# Designing a minibinder for an archaeal tRNA-specific adenosine deaminase

The target is a tRNA-specific adenosine deaminase from Archaea.

Target sequence: MEKKFMRLAIDEALFGVRHKHGAPFGAVIAKNGKVIASEHNHVLKNNDPTAHAEIVVIRKAAKKLGTIDLSDCEIYSNCEPCPMCFSAIHWAKIKKIYFGAKIADAKKLGFGELEISNSKMKSLGKSKVKVVPGVMRKECLKPFKEFAKSGLDFY

Starting binder: MSEEEEYLEAFLDLRVSEAVDNGDLSEEGLKALREELKLRAENLGVDVDEFVDRGMERFIEKIRER

Co-folded model of the target and the binder:
């Protein structure tokens, strides 16, 4: 677990909010202690309701590595992946998820969250992915606070 | 080197490496890279001119090494 990779995910989320690219989410994919890709939510920028940070970064990492198999990679997200993104992480075979903020925190911002935790997704789907919650939680909430002040509204 | 300086160097290396992989040496490409570095420096709260100049120098060095 590398704190600098979560810091990079947080910086991505802040960048995306400040430039109105989308919701306050950032993600990093790393392999063997090196960053492969870093991205943030592009839902507003791309007019794509599925362009979550995790989706965008998975696509970028797979393209850069020339493979659909990310089994030697880990993902750092400032927020617990939603069920769509958890499923994408599972399909990519990513071995571990680190996150700080939870789906419940995102719900407080007014997002229409699909309220299924990663632990519940893992157990019901029998996924082998490792889920590591609470990583730099206070720092991971920073982009949420910035977003709340921005007046940007997904409603 | 401090932990902050190490992070900033790694951050800059990531952005420059992505630009080198794209390989866009056109006037538009260099202007886009300079603008990207400016926006990232502002987001990080660091000296904008210094960060951008360092990034552009590193980009040119890596391109010449190819």
């Amino acid at each position: 677990m590398e704190k600098k990779f979560m810091r990079l995910a947080i910086d991505e989320a802040l960048f995306g909010v400040r430039h109105k690219h989308g919701a306050p989410f950032g993600a990093v994919i790393a392999k063997n202690g090196k960053v492969i890709a870093s991205e943030h939510n592009h839902v507003l920028k791309n007019n794509d309701p599925t362009a979550h940070a995790e989706i965008v970064v998975i696509r970028k990492a797979a393209k850069k590595l020339g493979t659909i198999d990310l089994s030697d990679c880990e993902i750092y997200s400032n927020c617990e992946p939603c069920p769509m993104c958890f499923s994408a992480i599972h399909w990519a075979k990513i071995k571990k998820i680190y996150f700080g903020a939870k789906i419940a925190d995102a719900k407080k911002l007014g997002f229409g969250e699909l309220e299924i935790s990663n632990s519940k997704m893992k157990s019901l789907g029998k996924s082998k992915v490792k889920v590591v919650p609470g990583v730099m939680r206070k720092e991971c909430l920073k982009p949420f606070k910035e977003f709340a002040k921005s007046g940007l509204d997904f409603y | 080197m401090s932990e902050e300086e190490e992070y900033l160097e790694a951050f800059l290396d990531l952005r420059v490496s992505e630009a080198v992989d794209n390989g866009d040496l056109s006037e538009e490409g260099l202007k886009a890279l300079r603008e990207e570095l400016k926006l990232r420096a502002e987001n990080l709260g660091v000296d904008v001119d210094e960060f951008v100049d360092r990034g552009m120098e590193r980009f040119i060095e890596k391109i010449r090494e190819r």

All structures and changes in binding described here are computed predictions, not measurements.

## Trial 1: Tyr7Phe + Leu39Thr

What happens when the starting binder, the initial reference, takes these mutations in helices 1 and 2?

Prediction: The pair is predicted to be very harmful. In the reference, Tyr7 lies against target Arg7 and Leu8 and hydrogen-bonds to target Asp11, while Leu39 touches target Phe15 and His19. The variant cannot be placed reliably. Phenylalanine lacks the bonding hydroxyl and threonine offers less nonpolar surface, so either could be responsible.

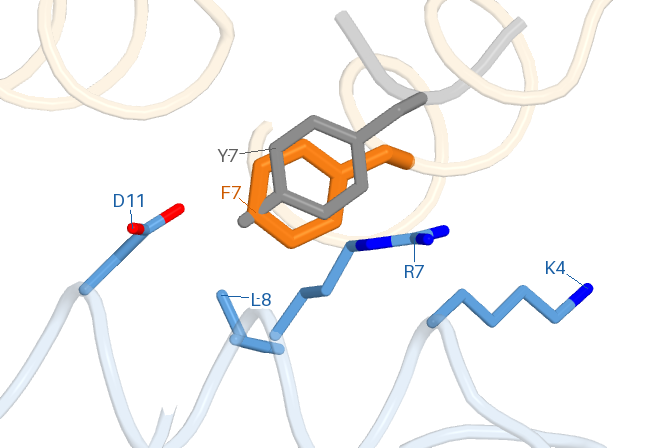
Tyr7Phe near target Lys4, Arg7, Leu8 and Asp11, with the old side chain gray, the new one orange and target residues blue. Each close-up shows one of several predicted models, with close polar atoms joined by dashes; some don't hold up in repeat predictions, and the text doesn't count them.

## Trial 2: Tyr7Lys + Leu39Glu

How do charges fare at the same positions?

Prediction: They are predicted to be damaging. No dependable complex emerges. Lysine might pair with target Asp11, but it gives up the ring and brings positive charge toward target Arg7. Glutamate seems a poor substitute for leucine against target Phe15.

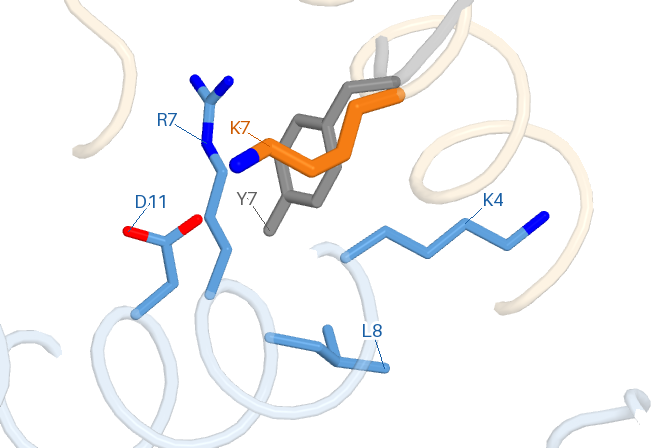
Tyr7Lys overlaid on the earlier pose, near target Arg7, Leu8 and Asp11.

## Trial 3: Arg15Asn + Leu39Met

What follows from changing one residue in each of the first two helices?

Prediction: Both together are predicted to be tolerated, and the reference stays. Asn15 loses arginine's salt bridge to target Glu12 and hydrogen bond to target Ser38. Met39, still nonpolar, keeps touching target Phe15. The binder shifts, trading a salt bridge from its Glu4 to target Arg7 for one from its Glu3 to target Lys3, which may offset the losses.

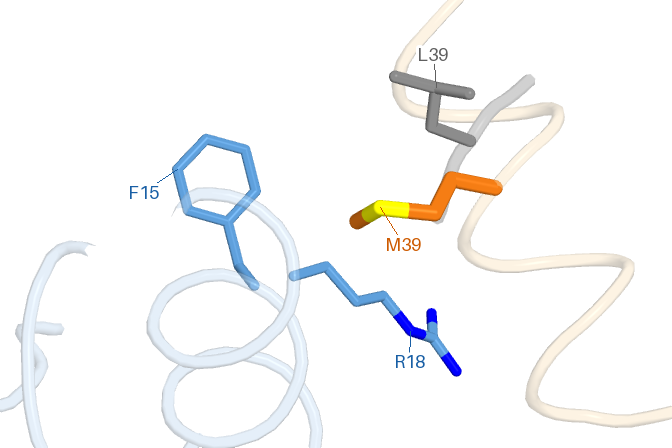
Leu39Met near target Phe15 and Arg18, with the old binder overlaid on the new pose.

## Trial 4: Glu42Lys + Arg54Lys

What do lysines in helices 2 and 3 do?

Prediction: They are predicted to be helpful, and this variant becomes the reference. Neither position touches the target steadily, before or after, so direct contacts do not explain the gain. The binder shifts: its Glu3 pairs with target Lys3, and its Glu6 and Ala10 meet target Lys4, while its Glu4 and Arg15 lose their salt bridges.

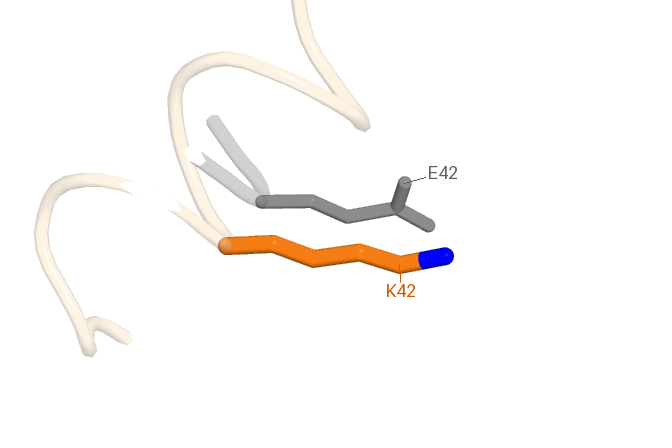
Glu42Lys with the old binder overlaid on the new pose and no target residue close enough to draw.

## Trial 5: Leu39Phe + Glu65Arg

How does a ring in helix 2 fare alongside a charge reversal in helix 3?

Prediction: This combination is predicted to be advantageous and is carried forward as the reference. Leu39 has no steady contact in the shifted pose, whereas the larger Phe39 reaches target Leu14, Phe15 and Arg18. That packing is a plausible cause, although position 65, away from the target in both designs, may contribute.

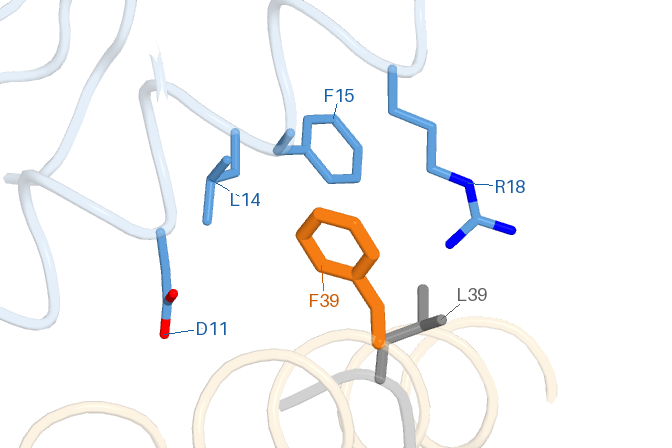
Leu39Phe near target Asp11, Leu14, Phe15 and Arg18.

## Trial 6: Tyr7Lys + Phe11Tyr

What comes of mutating these two aromatic residues in helix 1?

Prediction: Severe damage is predicted. Both original rings rest on target Leu8, and the variant has no reliable placement. Removing one ring, with its hydrogen bond to target Asp11, and making the other more polar probably undermines this packing.

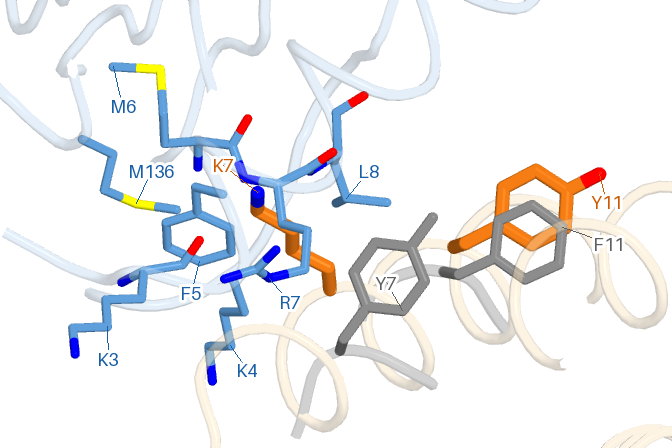
Tyr7Lys + Phe11Tyr overlaid on the earlier pose, near target Lys4, Arg7 and Leu8.

## Trial 7: Asp21Trp + Arg40His

How does the binder respond to rings replacing charges in helices 1 and 2?

Prediction: The change is predicted to be highly harmful. Asp21 only grazes target Lys64, but Arg40 forms salt bridges with target Asp11 and Glu12. The variant's position is uncertain. Shorter, mostly neutral histidine is unlikely to replace those bridges, and tryptophan's bulk may add to the cost.

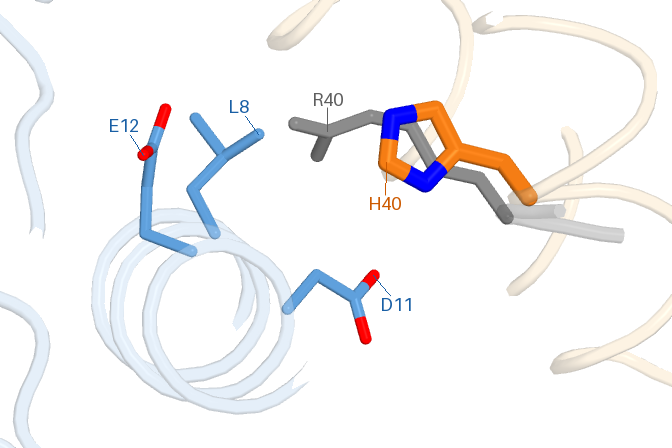
Arg40His near target Leu8, Asp11 and Glu12.

## Trial 8: Ala10Val + Leu14Tyr

What is the effect of two larger side chains in helix 1?

Prediction: They are predicted to be harmful. Val10 extends alanine's contact with target Lys4 to Phe5 and Leu8. Tyr14 keeps leucine's contacts with target Val35, Ala37 and Ser38, adds Ile36, and hydrogen-bonds to target Lys60 and the Ser38 backbone. These gains do not explain the decline; crowding or valine's weak preference for helices might.

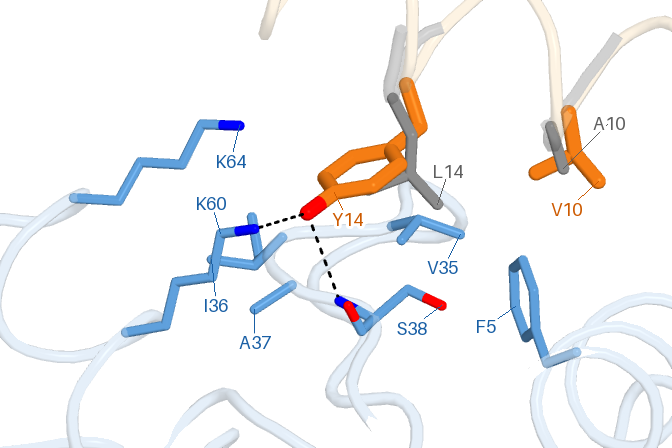
Ala10Val + Leu14Tyr near target Phe5, Val35, Ile36, Ala37, Ser38 and Lys60.

## Trial 9: Glu3Leu + Asn43Asp

What if helix 1 loses an acid and helix 2 gains one?

Prediction: The exchange is predicted to be very damaging. Leu3 touches target Lys3 and Lys4 but cannot keep glutamate's salt bridge to Lys3. Asn43 hydrogen-bonds to target Asp11, whereas Asp43 puts a like charge beside it. A new salt bridge to target Arg18 apparently fails to compensate.

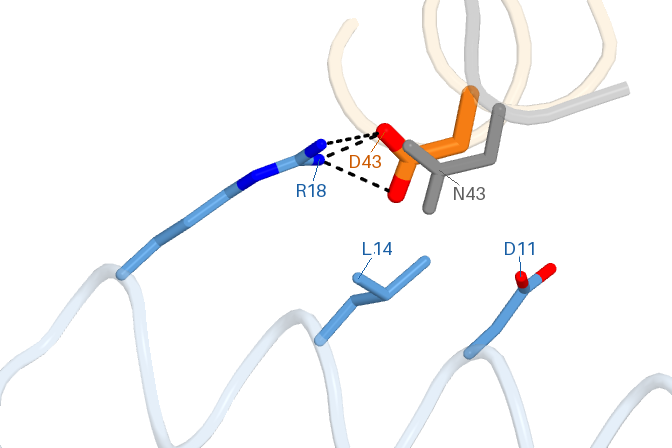
Asn43Asp near target Asp11, Leu14 and Arg18.

## Trial 10: Glu3Leu + Leu44His

How does Glu3Leu fare with a different partner in helix 2?

Prediction: This pairing is predicted to be strongly harmful. No trustworthy complex is obtained. The salt bridge to target Lys3 is again forfeited, and polar histidine replaces a leucine that just brushes target Arg7. The shared mutation is suspect, but neither trial isolates it.

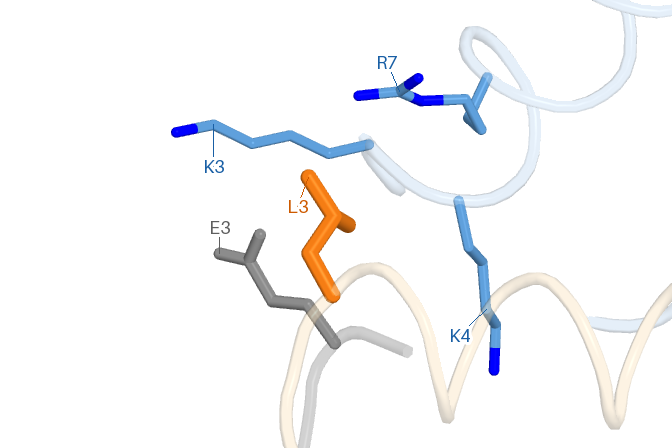
Glu3Leu near target Lys3, Lys4 and Arg7.

## Trial 11: Tyr7Asn + Leu14Met

What do an amide and a methionine do in helix 1?

Prediction: They are predicted to be severely damaging, leaving the binding geometry unresolved. Asparagine can form hydrogen bonds, but probably lacks tyrosine's reach to target Asp11 and its surface for target Arg7 and Leu8. Flexible methionine may also fit target Val35 and Ala37 less well than leucine.

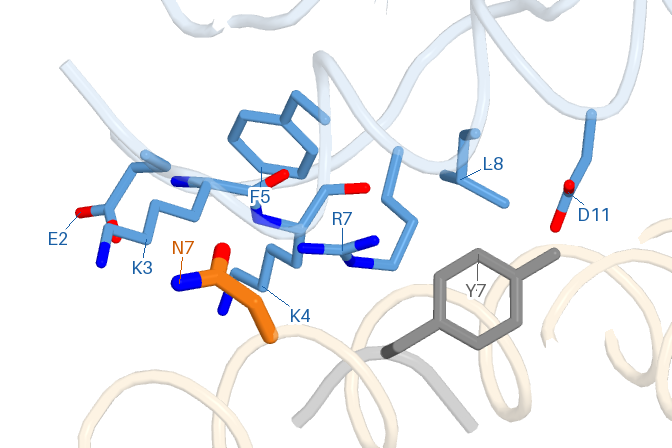
Tyr7Asn overlaid on the earlier pose, near target Arg7, Leu8 and Asp11.

## Trial 12: Ala10Val + Phe39Thr

How do beta-branched residues fare in helices 1 and 2?

Prediction: Great harm is predicted, with no clear placement on the target. Threonine is probably too short to cover target Leu14, Phe15 and Arg18 as Phe39 does, and valine adds bulk near target Lys4. Both also tend to destabilize helices.

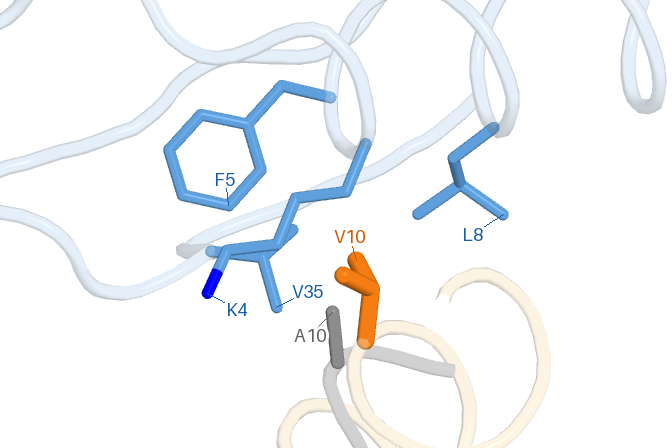
Ala10Val near target Lys4, Phe5, Leu8 and Val35.

## Trial 13: Leu14Ile + Asn43Lys

What results from an isomer swap in helix 1 and a positive charge in helix 2?

Prediction: Together they are predicted to be very harmful, and the model finds no convincing complex. Isoleucine changes the shape offered to target Val35, Ala37 and Ser38. Lysine could complement target Asp11, but may be too long for Asn43's place against target Asp11 and Leu14.

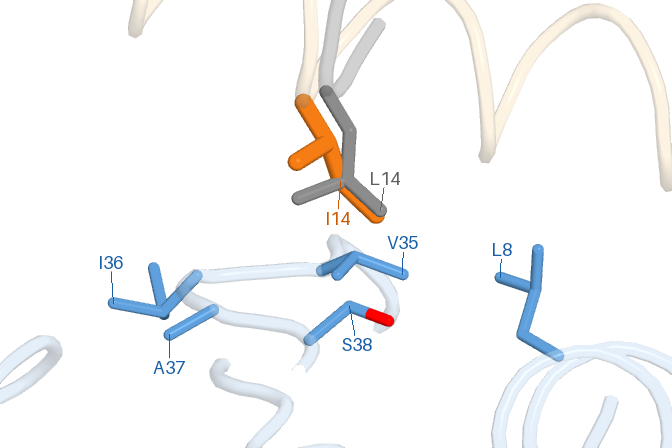
Leu14Ile near target Leu8, Val35, Ala37 and Ser38.

## Trial 14: Asp13Tyr + Asn43Glu

What about tyrosine in helix 1 with glutamate in helix 2?

Prediction: The pair is predicted to be highly damaging. Asp13 only skims target Val35, while Asn43 hydrogen-bonds to target Asp11. The variant cannot be positioned with confidence, but repulsion between Glu43 and that aspartate would be consistent with trial 9.

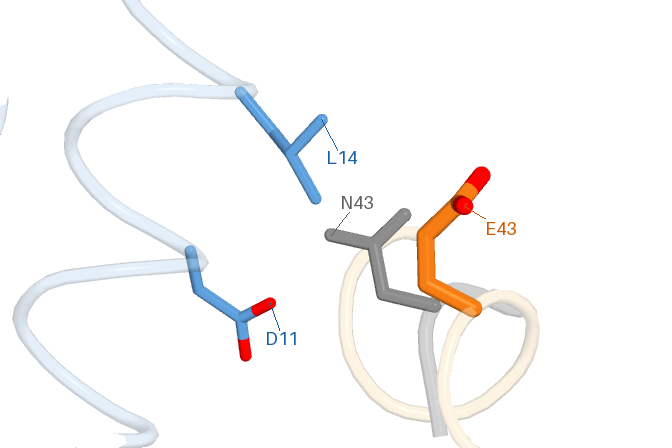
Asn43Glu overlaid on the earlier pose, near target Asp11 and Leu14.

## Trial 15: Phe11Tyr + Arg40Gln

What happens when helix 1 gains a hydroxyl and helix 2 loses a charge?

Prediction: The result is predicted to be strongly harmful. Tyr11 still rests on target Leu8. Gln40 hydrogen-bonds to target Asp11 but loses arginine's salt bridges to Asp11 and Glu12, and binder Asn43 loses its bond to Asp11. Weaker pairing with these acids, or a hydroxyl in nonpolar surroundings, could be the cause.

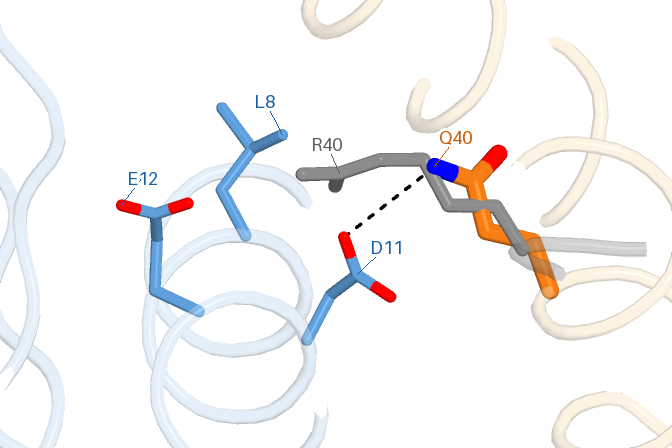
Arg40Gln near target Leu8, Asp11 and Glu12.

## Trial 16: Asp21Tyr + Phe39Val

What if helix 1 gains a ring while helix 2 loses one?

Prediction: This trade is predicted to be damaging. The binder adopts a different pose, in which position 21 leaves target Lys64 and its tyrosine lies against target Lys4, Phe5 and Leu8. Val39 has no steady contact, suggesting that Phe39's packing helps hold the reference orientation.

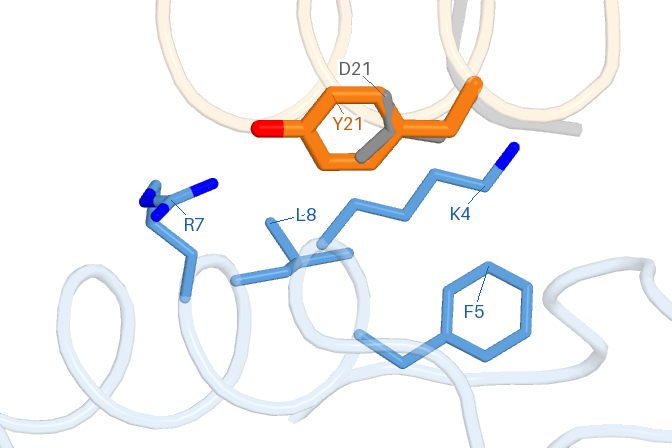
Asp21Tyr near target Lys4, Phe5, Arg7 and Leu8, with the old binder overlaid on the new pose.

## Trial 17: Glu36Gly + Leu44Phe

How does helix 2 take a glycine and a phenylalanine?

Prediction: They are predicted to be very damaging, and no reliable arrangement is found. Removing Glu36 should relieve a like-charge approach to target Glu12, but glycine may loosen the helix. Phenylalanine could also crowd target Arg7, which Leu44 lightly touches.

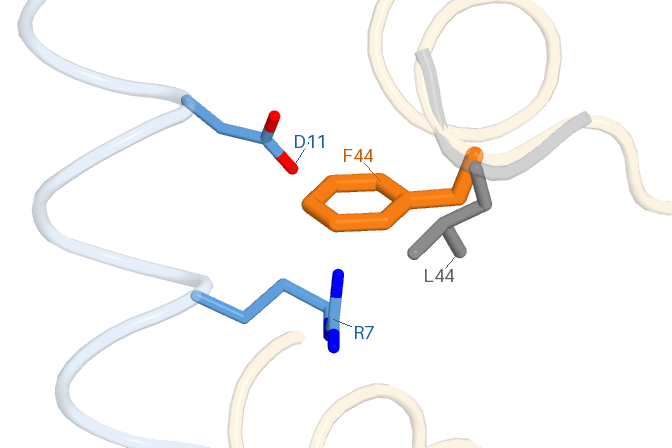
Leu44Phe overlaid on the earlier pose, near target Arg7 and Asp11.

## Trial 18: Arg15Met + Arg66Gln

What follows from replacing arginines in helix 1 and at the C-terminus?

Prediction: The pair is predicted to be helpful and gives the new reference. Arg15 by now only grazes target Glu12, and neither new residue makes steady contact. Binder Glu36 leaves target Glu12 to touch target Phe15 and form a salt bridge with Arg18, while binder Phe39 keeps only Arg18. Better charge pairing may help, but Glu36 makes the same move in trial 15, so the cause is uncertain.

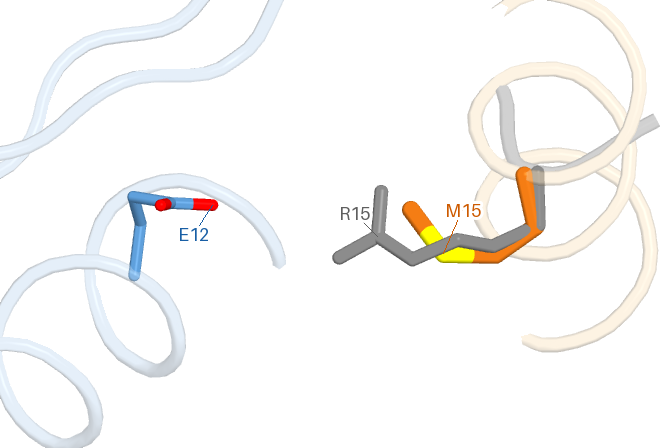
Arg15Met near target Glu12.

## Trial 19: Asp13His + Phe39Leu

How does histidine in helix 1 combine with restoring leucine in helix 2?

Prediction: The combination is predicted to be severely harmful. His13 reaches target Lys34 and Val35, where aspartate only brushes Val35. Leu39 loses phenylalanine's contact with target Arg18, and binder Glu36 detaches from target Phe15 and Arg18. Although binder Arg40 regains a salt bridge to target Asp11, this end of the interface appears weakened.

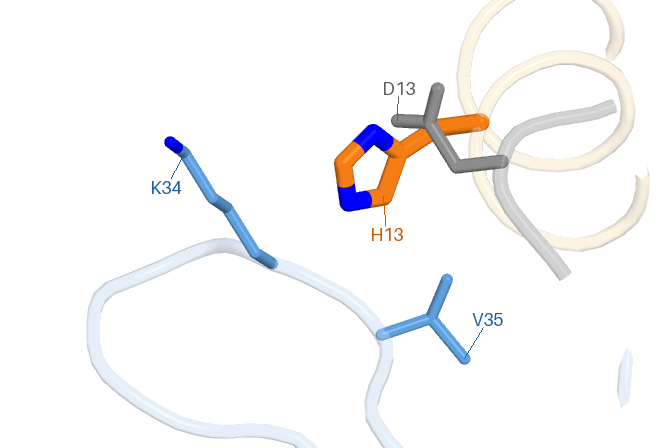
Asp13His near target Lys34 and Val35.

## What the predictions favor

The best design, from trial 18, carries Arg15Met + Leu39Phe + Glu42Lys + Arg54Lys + Glu65Arg + Arg66Gln. It is predicted to bind far better than the start, with a confidently modelled interface.

Final binder: MSEEEEYLEAFLDLMVSEAVDNGDLSEEGLKALREELKFRAKNLGVDVDEFVDKGMERFIEKIRRQ

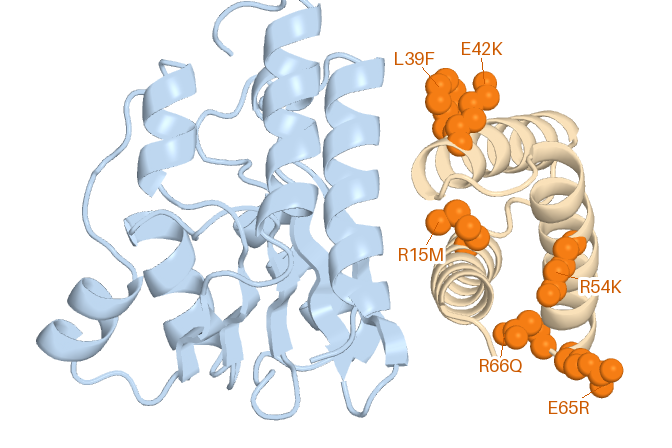
The final complex, with the target pale blue, the binder pale orange and side chains that differ from the start as orange spheres.

Because mutations come in pairs, preferences at single positions are inferences. In binder helix 1, the predictions favor Tyr7, whose ring covers target Arg7 and Leu8 while its hydroxyl bonds to Asp11. Nonpolar Phe11 and Leu14 complete the packing on target Leu8, with binder Leu14 also covering the strand at target Val35, Ala37 and Ser38. At the edges, acidic Glu3 pairs with target Lys3, and Glu18 with target Lys60 and Lys64.

In binder helix 2, they favor an aromatic residue at 39 against target Arg18, with Glu36 pairing with that arginine and touching target Phe15. Target Asp11 is best met by long, basic Arg40 and the neutral amide of Asn43, while Leu44 rests on target Arg7.

They disfavor replacing binder Tyr7, placing acids at 43, shortening Arg40, putting small side chains at 39, and introducing glycine or beta-branched residues at the helical positions tried. Adding bulk just to gain contacts brings no predicted benefit at binder positions 10, 13, 14 or 21.